The target was heat shock protein HslJ from Rhodobacterales.

Target sequence: MTRIILAFALALITLSACKKDETVAGYDGEKLWILTEIDGVEFAARATLLFGEDNKVTGQAPCNSFFTKQTKPYPWIGFDPIGSTRMACPEMNKETLFFNTLGKMTLAEVSGDVMILSNDSGRQMVFKAAPTDG

Starting antibody Fv, numbered sequentially along each chain: VH: EVQLVESGAEVKKPGASVKVSCKASGYYFSFSIFTWVRQAPGQGLEWMGWIDIARGTTNYAQRLQGRVTMTTDTSTSTAYMELRSLRSDDTAVYYCARDQIIFYSDGSTTSGPWGQGTLVTVSS VL: DIQMTQSPSSLSASVGDRVTITCRASQSVDSFLNWYQQKPGKAPKLLISAASTLQSGVPSRFSGSGSGTDFTLTISSLQPDDFATYYCQQDYSNPYTFGQGTKLEIK

Predicted structure:
């Protein structure tokens, strides 16, 4: 999908999403979201998001477990600050990219098993829901 | 705002066991690694081991293998370190530390806290 | 386990001096090396992570350098508050071992 399509879809979401009490978790349940791409480039490491109760967000980054909060109602989003454990591993560069990009996301769109995070500077992250069997 | 509060000082005889508690405040206890470090009087820091709650794993210093157990209780947000078959050279201050870094969007970081330390004295 | 060896084990210095403490790992830890400061009766305080990243609230007179096996902590102009014991620690691979410490005393 192109950034033009996302920007158009975001405008439609904004017009229809006046429900202040909805979060990503409340809108699509407790799906495990697996990162597939950043800015159209395949993310070749494991990174996940899980939206929980009380705006809590947890996940696995390439090297570390992390936690944050979703600070705004859907379709807006914000992840600041991000707390993580301090394990070193070979994929630290990808982890740094993941945390830096995640912290800059401001908009979310969820459609079926796909979640797209984006911002107005043109950055984008694409997640897919984990298979339902596990 | 994250704090670690350890249990009080203890006096033990050789051969006994001690269990030090470390109560955590703040978010997401289950996504933490708790590291235990001890320091004998006038000596340096000795890493004892860690417990990774999210992964369900432990790792202990080789010289403590068989004598140490690290556990947690998520319902009370408390980490525990138990050291058995105490000897006089186990006299030390025992620290817990939450192995955590907080990243802010401006690029700054802060590190996770240490407990205040628990003096364990082992004497005849 | 990766052994961390600090040098010197102690030193005396005066306010205003430039102080250098070294840490050597028994095998490469890339840049995963932390420096801690500890004052008597207190828990250790993290000064520098990832060999050279100064932690928030730590004075800029502290700096770290190195990679692989050889690392250095530098205090550019010693202040009265800097008299403490300093420890390096690797967090490259479990177990996360500490150096033996360097005690920095007032001359």
């Amino acid at each position: 999908m192109t950034r033009i399509i996302l920007a158009f879809a975001l405008a439609l979401i904004t017009l229809s999403a006046c429900k202040k009490d909805e979060t990503v978790a409340g809108y699509d349940g407790e799906k495990l979201w697996i990162l597939t791409e950043i800015d159209g480039v395949e993310f070749a490491a494991r990174a996940t998001l899980l939206f929980g109760e009380d705006n809590k967000v947890t996940g696995q980054a390439p090297c570390n477990s992390f936690f944050t909060k979703q600070t705004k109602p859907y379709p807006w989003i914000g992840f600041d600050p991000i707390g993580s454990t301090r394990m070193a591993c070979p994929e630290m560069n990808k982890e740094t990219l993941f945390f830096n990009t995640l912290g800059k996301m401001t908009l979310a769109e969820v459609s079926g098993d796909v979640m797209i995070l984006s911002n107005d500077s043109g950055r984008q992250m694409v997640f897919k829901a984990a298979p339902t069997d596990g | 705002e994250v704090q670690l509060v350890e249990s009080g000082a203890e006096v033990k005889k050789p051969g006994a066991s001690v269990k030090v508690s470390c109560k955590a405040s703040g978010y997401y206890f289950s996504f933490s690694i708790f590291t235990w470090v001890r320091q004998a009087p006038g000596q340096g820091l000795e890493w004892m081991g860690w417990i990774d709650i999210a992964r369900g794993t432990t790792n202990y210093a080789q010289r403590l293998q068989g004598r140490v157990t690290m556990t947690t209780d998520t319902s009370t947000s408390t980490a525990y370190m138990e050291l058995r078959s105490l000897r006089s050279d186990d006299t030390a201050v025992y620290y817990c530390a939450r192995d955590q870094i907080i990243f802010y969007s401006d690029g700054s970081t802060t590190s996770g806290p240490w407990g205040q330390g628990t003096l364990v004295t082992v004497s005849s | 386990d990766i052994q961390m060896t600090q040098s010197p084990s102690s030193l005396s210095a005066s306010v205003g001096d430039r102080v250098t403490i070294t840490c050597r790992a028994s095998q490469s830890v890339d840049s995963f090396l932390n420096w801690y400061q500890q004052k008597p009766g207190k828990a250790p305080k993290l000064l520098i992570s990832a060999a050279s990243t100064l932690q928030s609230g730590v004075p800029s007179r502290f700096s770290g350098s190195g990679s692989g096996t050889d690392f250095t902590l530098t205090i550019s102009s010693l202040q009265p508050d800097d008299f403490a014991t300093y420890y390096c620690q690797q967090d490259y691979s479990n177990p996360y071992t500490f150096g033996q410490g360097t005690k920095l005393e007032i001359k």

All structures and binding effects were predicted by computer, not measured.

## Mutant 1: CDR-H3 and CDR-L3

Predicted affinity after heavy-chain Tyr104Ile + light-chain Tyr96Arg was greatly improved, and this mutant became the parent. Heavy-chain Tyr104 had rested on target Pro81. In a shifted pose, Ile104 lay against target Ile82, Ser84 and Phe99 and made a backbone hydrogen bond with Ile82. Light-chain Tyr96 had only grazed the target, whereas Arg96 hydrogen-bonded to the backbone of target Arg86.

Heavy-chain Phe31 and Ile101 also gained contact with target Phe67, while the losses included the salt bridge from heavy-chain Asp99 to target Arg86. A compact hydrophobic side chain plausibly suited the Ile82 and Phe99 patch, but neither mutation was tested alone.

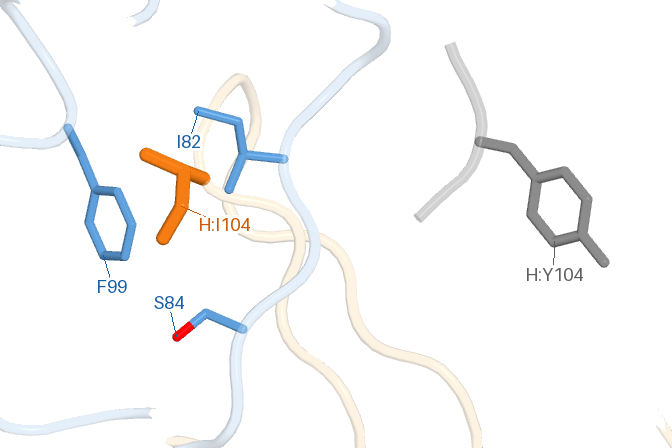
Heavy-chain Tyr104Ile, with the old binder laid onto the new pose, showing the old side chain in gray, the new in orange, and target Ile82, Ser84 and Phe99 in blue. Throughout, dashed lines are the polar contacts of just the one model drawn; only those that persist from model to model count as bonds in the text.

## Mutant 2: CDR-H3 and CDR-L3

Heavy-chain Ile104Arg + light-chain Asp91Leu was predicted to impair binding severely and was dropped. No reliable pose emerged, so any explanation rests on the parent. Arginine would have brought a charge to hydrophobic target Ile82 and Phe99, and leucine could not have kept the salt bridge from light-chain Asp91 to target Arg86.

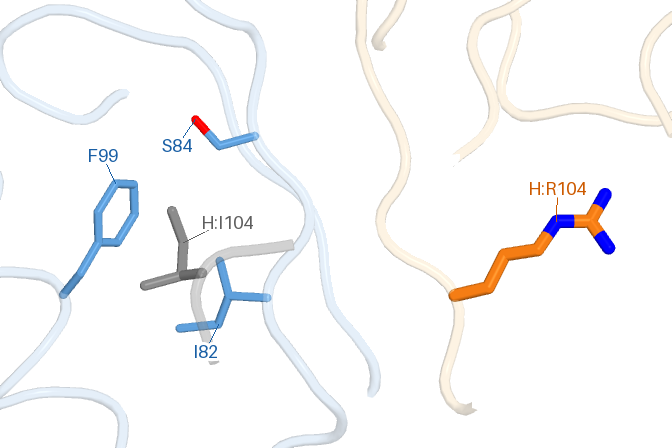
Heavy-chain Ile104Arg laid onto the parent's pose, with target Ile82, Ser84 and Phe99.

## Mutant 3: Two CDR-H3 isoleucines

The takeaway for heavy-chain Ile101Tyr + Ile104Val was that modelled binding deteriorated sharply, so the parent stayed. Tyr101 still touched target Phe67 but traded Gly83 for Ser84. Val104 kept the backbone hydrogen bond and the contacts with target Ile82 and Phe99, losing Ser84. These modest differences did not explain so large a drop.

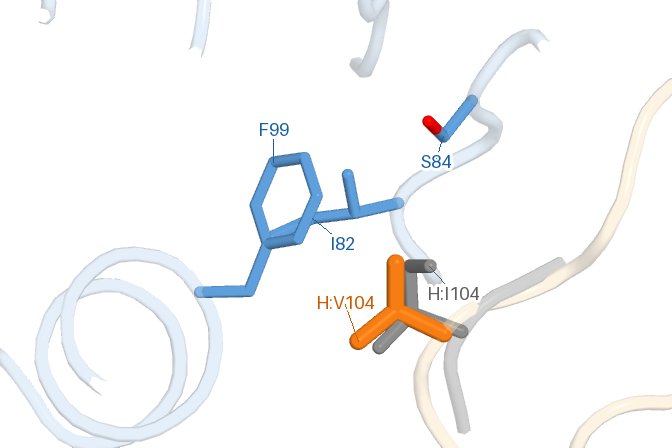
Heavy-chain Ile104Val beside target Ile82, Ser84 and Phe99.

## Mutant 4: CDR-H1

With heavy-chain Phe31Asp, computed affinity roughly matched the parent's, and the mutation was not kept. Phe31 had lain against target Thr58 and Phe67, while Asp31 reached only Phe67. Heavy-chain Ile102 also lost contact with target Arg86. The ring at position 31 appeared dispensable.

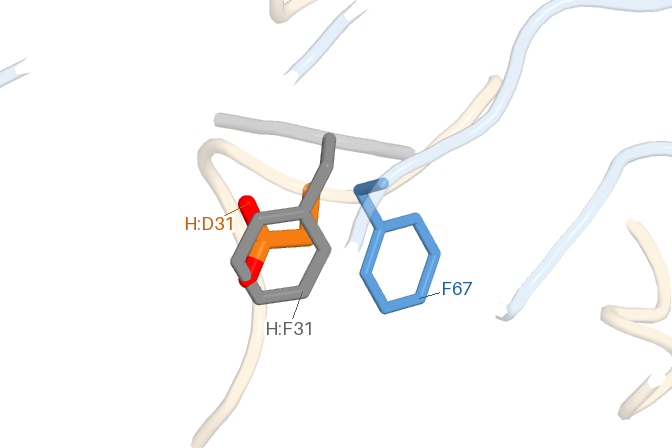
Heavy-chain Phe31Asp beside target Phe67, with the old binder laid onto the new pose.

## Mutant 5: CDR-H3 and CDR-L1

Predicted affinity after heavy-chain Ile102Ala + light-chain Asn34Ser was greatly reduced, and the pair was discarded. The complex could not be modelled with confidence. In the parent, heavy-chain Ile102 had touched target Ser84 and Arg86 and bonded to the Ser84 backbone, while light-chain Asn34 had no consistent target contact. Alanine may have been too small to support that pairing, though an indirect effect of the serine was also possible.

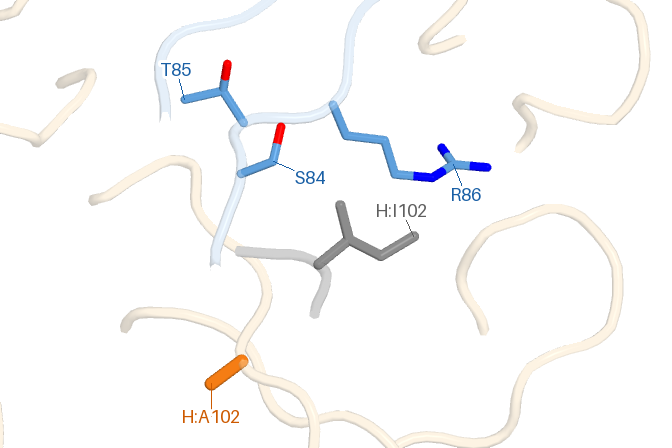
Heavy-chain Ile102Ala laid onto the parent's pose, with target Ser84, Thr85 and Arg86.

## Mutant 6: CDR-H3

Heavy-chain Phe103Tyr was predicted to make little difference to binding and was not adopted. Tyrosine preserved the ring's contacts with target Pro81 and Gly83 and added Ile82. The site seemed to have room for a hydroxyl without rewarding it.

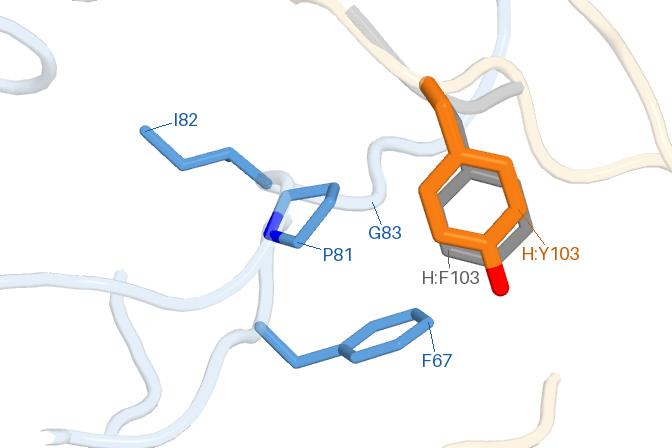
Heavy-chain Phe103Tyr beside target Phe67, Pro81, Ile82 and Gly83.

## Mutant 7: CDR-H1 and CDR-H3

For heavy-chain Phe31Tyr + Phe103Ala, modelled binding deteriorated badly, and the parent was retained. There was no trustworthy pose to inspect. Position 31, beside target Thr58 and Phe67, had already tolerated aspartate, so the likelier cause was removal of the Phe103 ring from target Pro81 and Gly83. A poor fit of the larger Tyr31 could not be excluded.

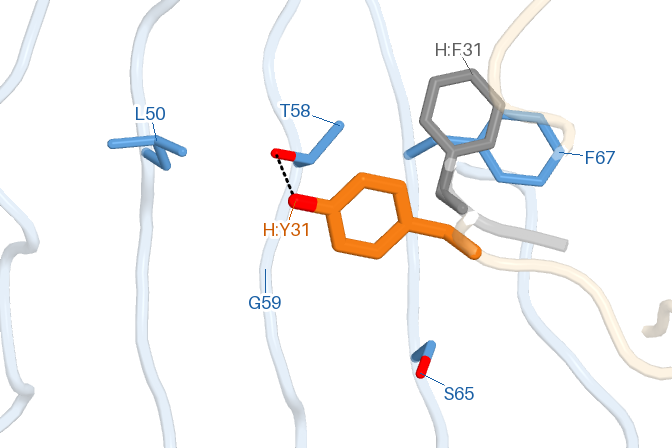
Heavy-chain Phe31Tyr with target Leu50, Thr58, Gly59, Ser65 and Phe67.

## Mutant 8: CDR-H3 and CDR-L1

With heavy-chain Ile102Met + light-chain Phe32Tyr, computed affinity stayed near the parent's, and neither mutation was kept. Met102 held the backbone hydrogen bond to target Ser84 but gave up isoleucine's packing against Ser84 and Arg86. Tyr32 still covered target Arg86, Met87 and Ala88, though no longer Met92. Light-chain Ser31 and Arg96 lost their hydrogen bonds to target Arg86, which suggested that those bonds were not essential.

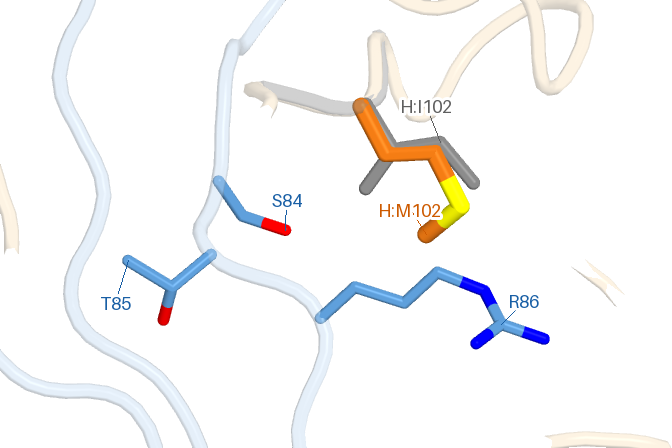
Heavy-chain Ile102Met beside target Ser84, Thr85 and Arg86.

## Mutant 9: CDR-H3 and CDR-L1

Predicted affinity after heavy-chain Ile104Tyr + light-chain Phe32Asn fell steeply, and the mutant was set aside. Tyr104 returned to target Pro81, forfeiting the backbone bond to Ile82 and the packing against Ile82, Ser84 and Phe99. The small, polar Asn32 made no lasting contact where phenylalanine had covered target Arg86 to Ala88 and Met92. Both chains lost contacts, so either mutation could have been responsible.

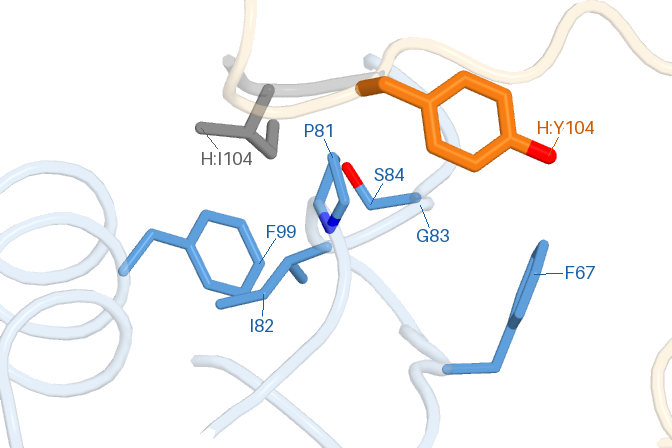
Heavy-chain Ile104Tyr with target Phe67, Pro81 to Ser84, and Phe99.

## Mutant 10: CDR-H2

Heavy-chain Trp50Met was predicted to improve binding and was carried forward as the new parent. Both side chains touched target Met87, but new contacts appeared elsewhere: heavy-chain Ile33, Ile101 and Phe103 met target Met87, Thr85 and Phe67, respectively. The slimmer, flexible methionine may have let the heavy chain settle closer. The gain came despite the loss of the hydrogen bonds from light-chain Ser31 and Arg96 to target Arg86.

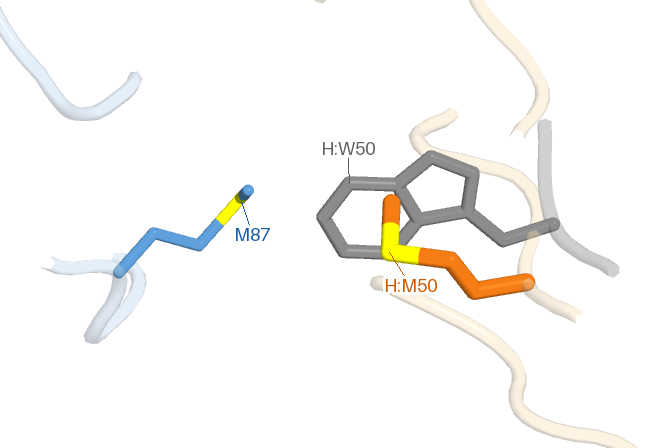
Heavy-chain Trp50Met beside target Met87.

## Mutant 11: Four loops

The takeaway for heavy-chain Phe31Asp + Arg55Lys + Ile102Val + light-chain Phe32Tyr was that modelled binding improved, and all four mutations entered the parent.

On the heavy chain, Asp31 gave up target Thr58 and Phe66, kept Phe67, and formed a salt bridge with Lys56 that had been absent in mutant 4. Lys55 retained arginine's packing against target Gln60 and its hydrogen bond to the Cys63 backbone, but not the bonds to Gln60 and Ala61. Val102 no longer packed against target Ser84, yet kept the backbone bond to it and the contact with Arg86. Light-chain Tyr32 added target Met87 to Arg86 and Ala88. The new charge pair and broader ring contact may have helped, but no single mutation could be credited.

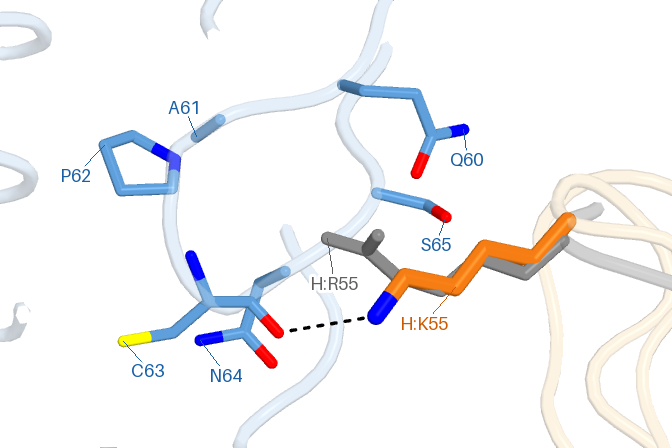
Heavy-chain Arg55Lys beside the target stretch from Gln60 to Ser65.

## Mutant 12: CDR-H3 and CDR-L3

With heavy-chain Gln100Leu + Phe103Val + Ile104Ser + light-chain Arg96Met, computed affinity dropped far below the parent's, and the set was rejected. No dependable pose was found. Heavy-chain Gln100 and light-chain Arg96 had only brushed the target, whereas heavy-chain Phe103 and Ile104 together had covered target Phe67, Pro81 to Ser84, and Phe99. Shrinking both and making one polar probably removed much of that hydrophobic fit.

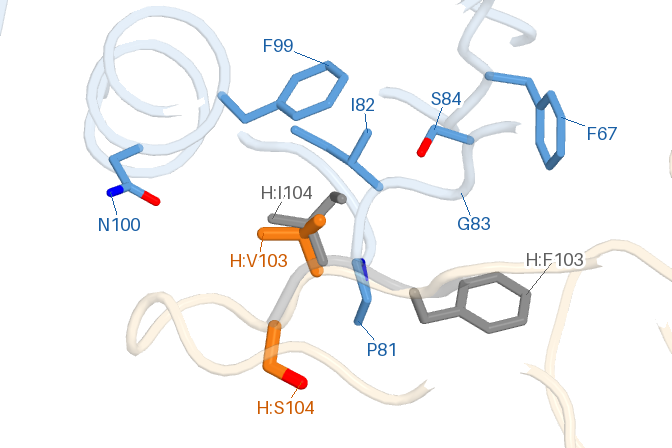
Heavy-chain Phe103Val + Ile104Ser with target Phe67, Pro81 to Ser84, Phe99 and Asn100.

## Mutant 13: Three heavy-chain loops

Predicted affinity after heavy-chain Tyr28Trp + Ala54Thr + Ile104Leu + Ser105Glu was greatly reduced, so the parent stood. The mutant's pose was too uncertain to read. Previously, Tyr28 had leaned on target Phe67 and Ile104 on target Ile82, Ser84 and Phe99, while Ala54 and Ser105 had made only glancing contact. Leucine's different branching may have fitted poorly, but added bulk or charge at the other sites could equally have mattered.

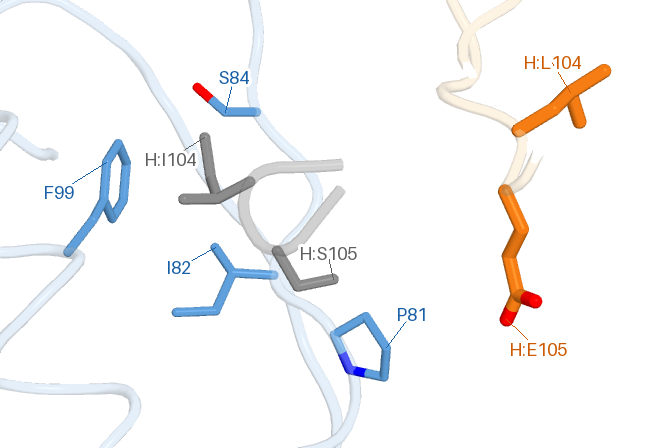
Heavy-chain Ile104Leu + Ser105Glu laid onto the parent's pose, with target Pro81, Ile82, Ser84 and Phe99.

## Mutant 14: CDR-H3 and CDR-L1

Heavy-chain Phe103Trp + light-chain Ser31Asp was predicted to leave binding about the same and was not taken up. Trp103 kept target Phe67, Pro81 and Gly83 and added Ile82. Light-chain Asp31 formed a salt bridge with target Arg86, which serine had scarcely reached, while heavy-chain Ile101 lost target Ser84. The extra contacts brought no net benefit, perhaps partly because pairing charges means pulling them away from water.

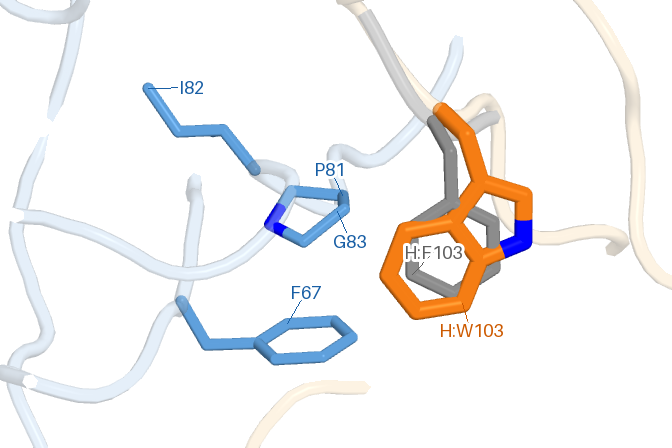
Heavy-chain Phe103Trp beside target Phe67, Pro81, Ile82 and Gly83.

## Mutant 15: Two light-chain tyrosines

For light-chain Tyr32Thr + Tyr92Arg, modelled binding deteriorated sharply, and the parent kept both tyrosines. Tyr32 had spanned target Arg86, Met87 and Ala88, and Tyr92 had touched Ala88. Neither replacement held a stable contact, and heavy-chain Phe103 lost target Phe67. Threonine was probably too short to cover this loop, and arginine may have been unwelcome near target Arg86.

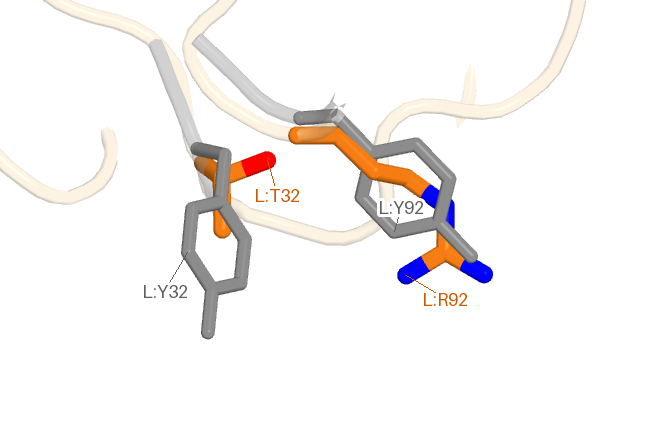
Light-chain Tyr32Thr + Tyr92Arg, with the old binder laid onto the new pose and no target residue close enough to draw.

## Mutant 16: CDR-L3

With light-chain Tyr92Gly, computed affinity was about level with that of the parent, which was retained. Gly92 hardly reached target Ala88, and light-chain Tyr32 lost target Met87. Since the ring at position 92 seemed expendable, the drop in mutant 15 more likely came from losing Tyr32, introducing Arg92, or both.

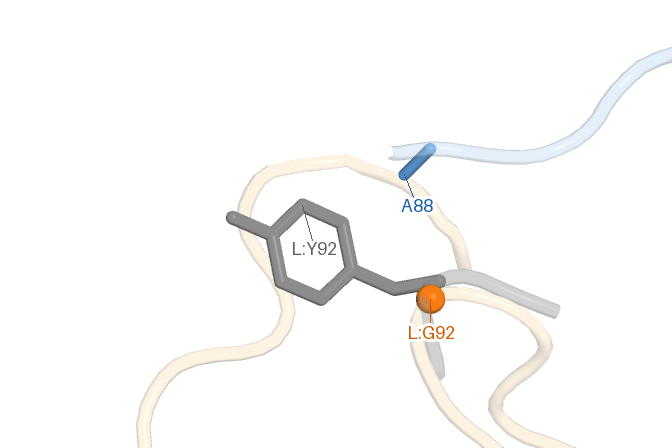
Light-chain Tyr92Gly beside target Ala88.

## The final design and the target's preferences

Mutant 11 was the best design overall, with far better predicted binding than the start and a confidently modelled interface. It carried heavy-chain Phe31Asp + Trp50Met + Arg55Lys + Ile102Val + Tyr104Ile and light-chain Phe32Tyr + Tyr96Arg.

Final sequence: VH: EVQLVESGAEVKKPGASVKVSCKASGYYFSDSIFTWVRQAPGQGLEWMGMIDIAKGTTNYAQRLQGRVTMTTDTSTSTAYMELRSLRSDDTAVYYCARDQIVFISDGSTTSGPWGQGTLVTVSS VL: DIQMTQSPSSLSASVGDRVTITCRASQSVDSYLNWYQQKPGKAPKLLISAASTLQSGVPSRFSGSGSGTDFTLTISSLQPDDFATYYCQQDYSNPRTFGQGTKLEIK

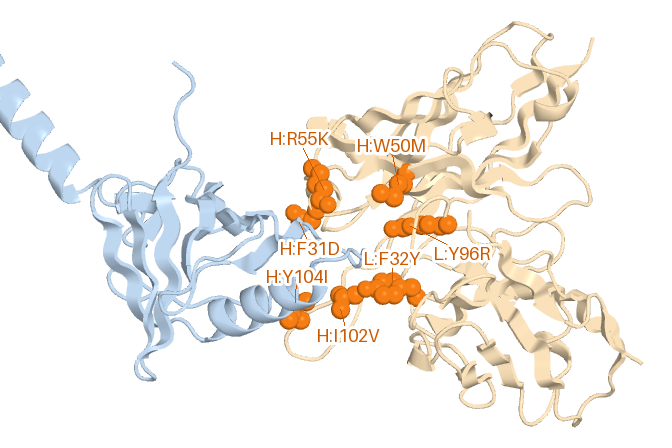
The final complex, with the target in pale blue, the binder in pale orange, and side chains that differ from the start as orange spheres.

The predictions favored a hydrophobic CDR-H3 running along target Pro81 to Arg86, with heavy-chain positions 102 and 104 making backbone hydrogen bonds to target Ser84 and Ile82. On the heavy chain, they favored isoleucine at 101 and 104, an aromatic ring at 103, and valine, isoleucine or methionine at 102. Around target Met87, they favored methionine over tryptophan at heavy-chain 50, the only gain traced to one mutation, and phenylalanine or tyrosine at light-chain 32. Heavy-chain Asp31 and Lys55 were compatible with the polar edge at target Lys56 and Gln60, and light-chain 92 needed no ring.

The predictions argued against replacing heavy-chain Ile104, cutting heavy-chain 102 down to alanine, or removing the ring at heavy-chain 103 or light-chain 32, although each warning came from combined mutations. Overall, they rewarded preserved backbone pairing and hydrophobic fit more consistently than extra salt bridges or side-chain hydrogen bonds.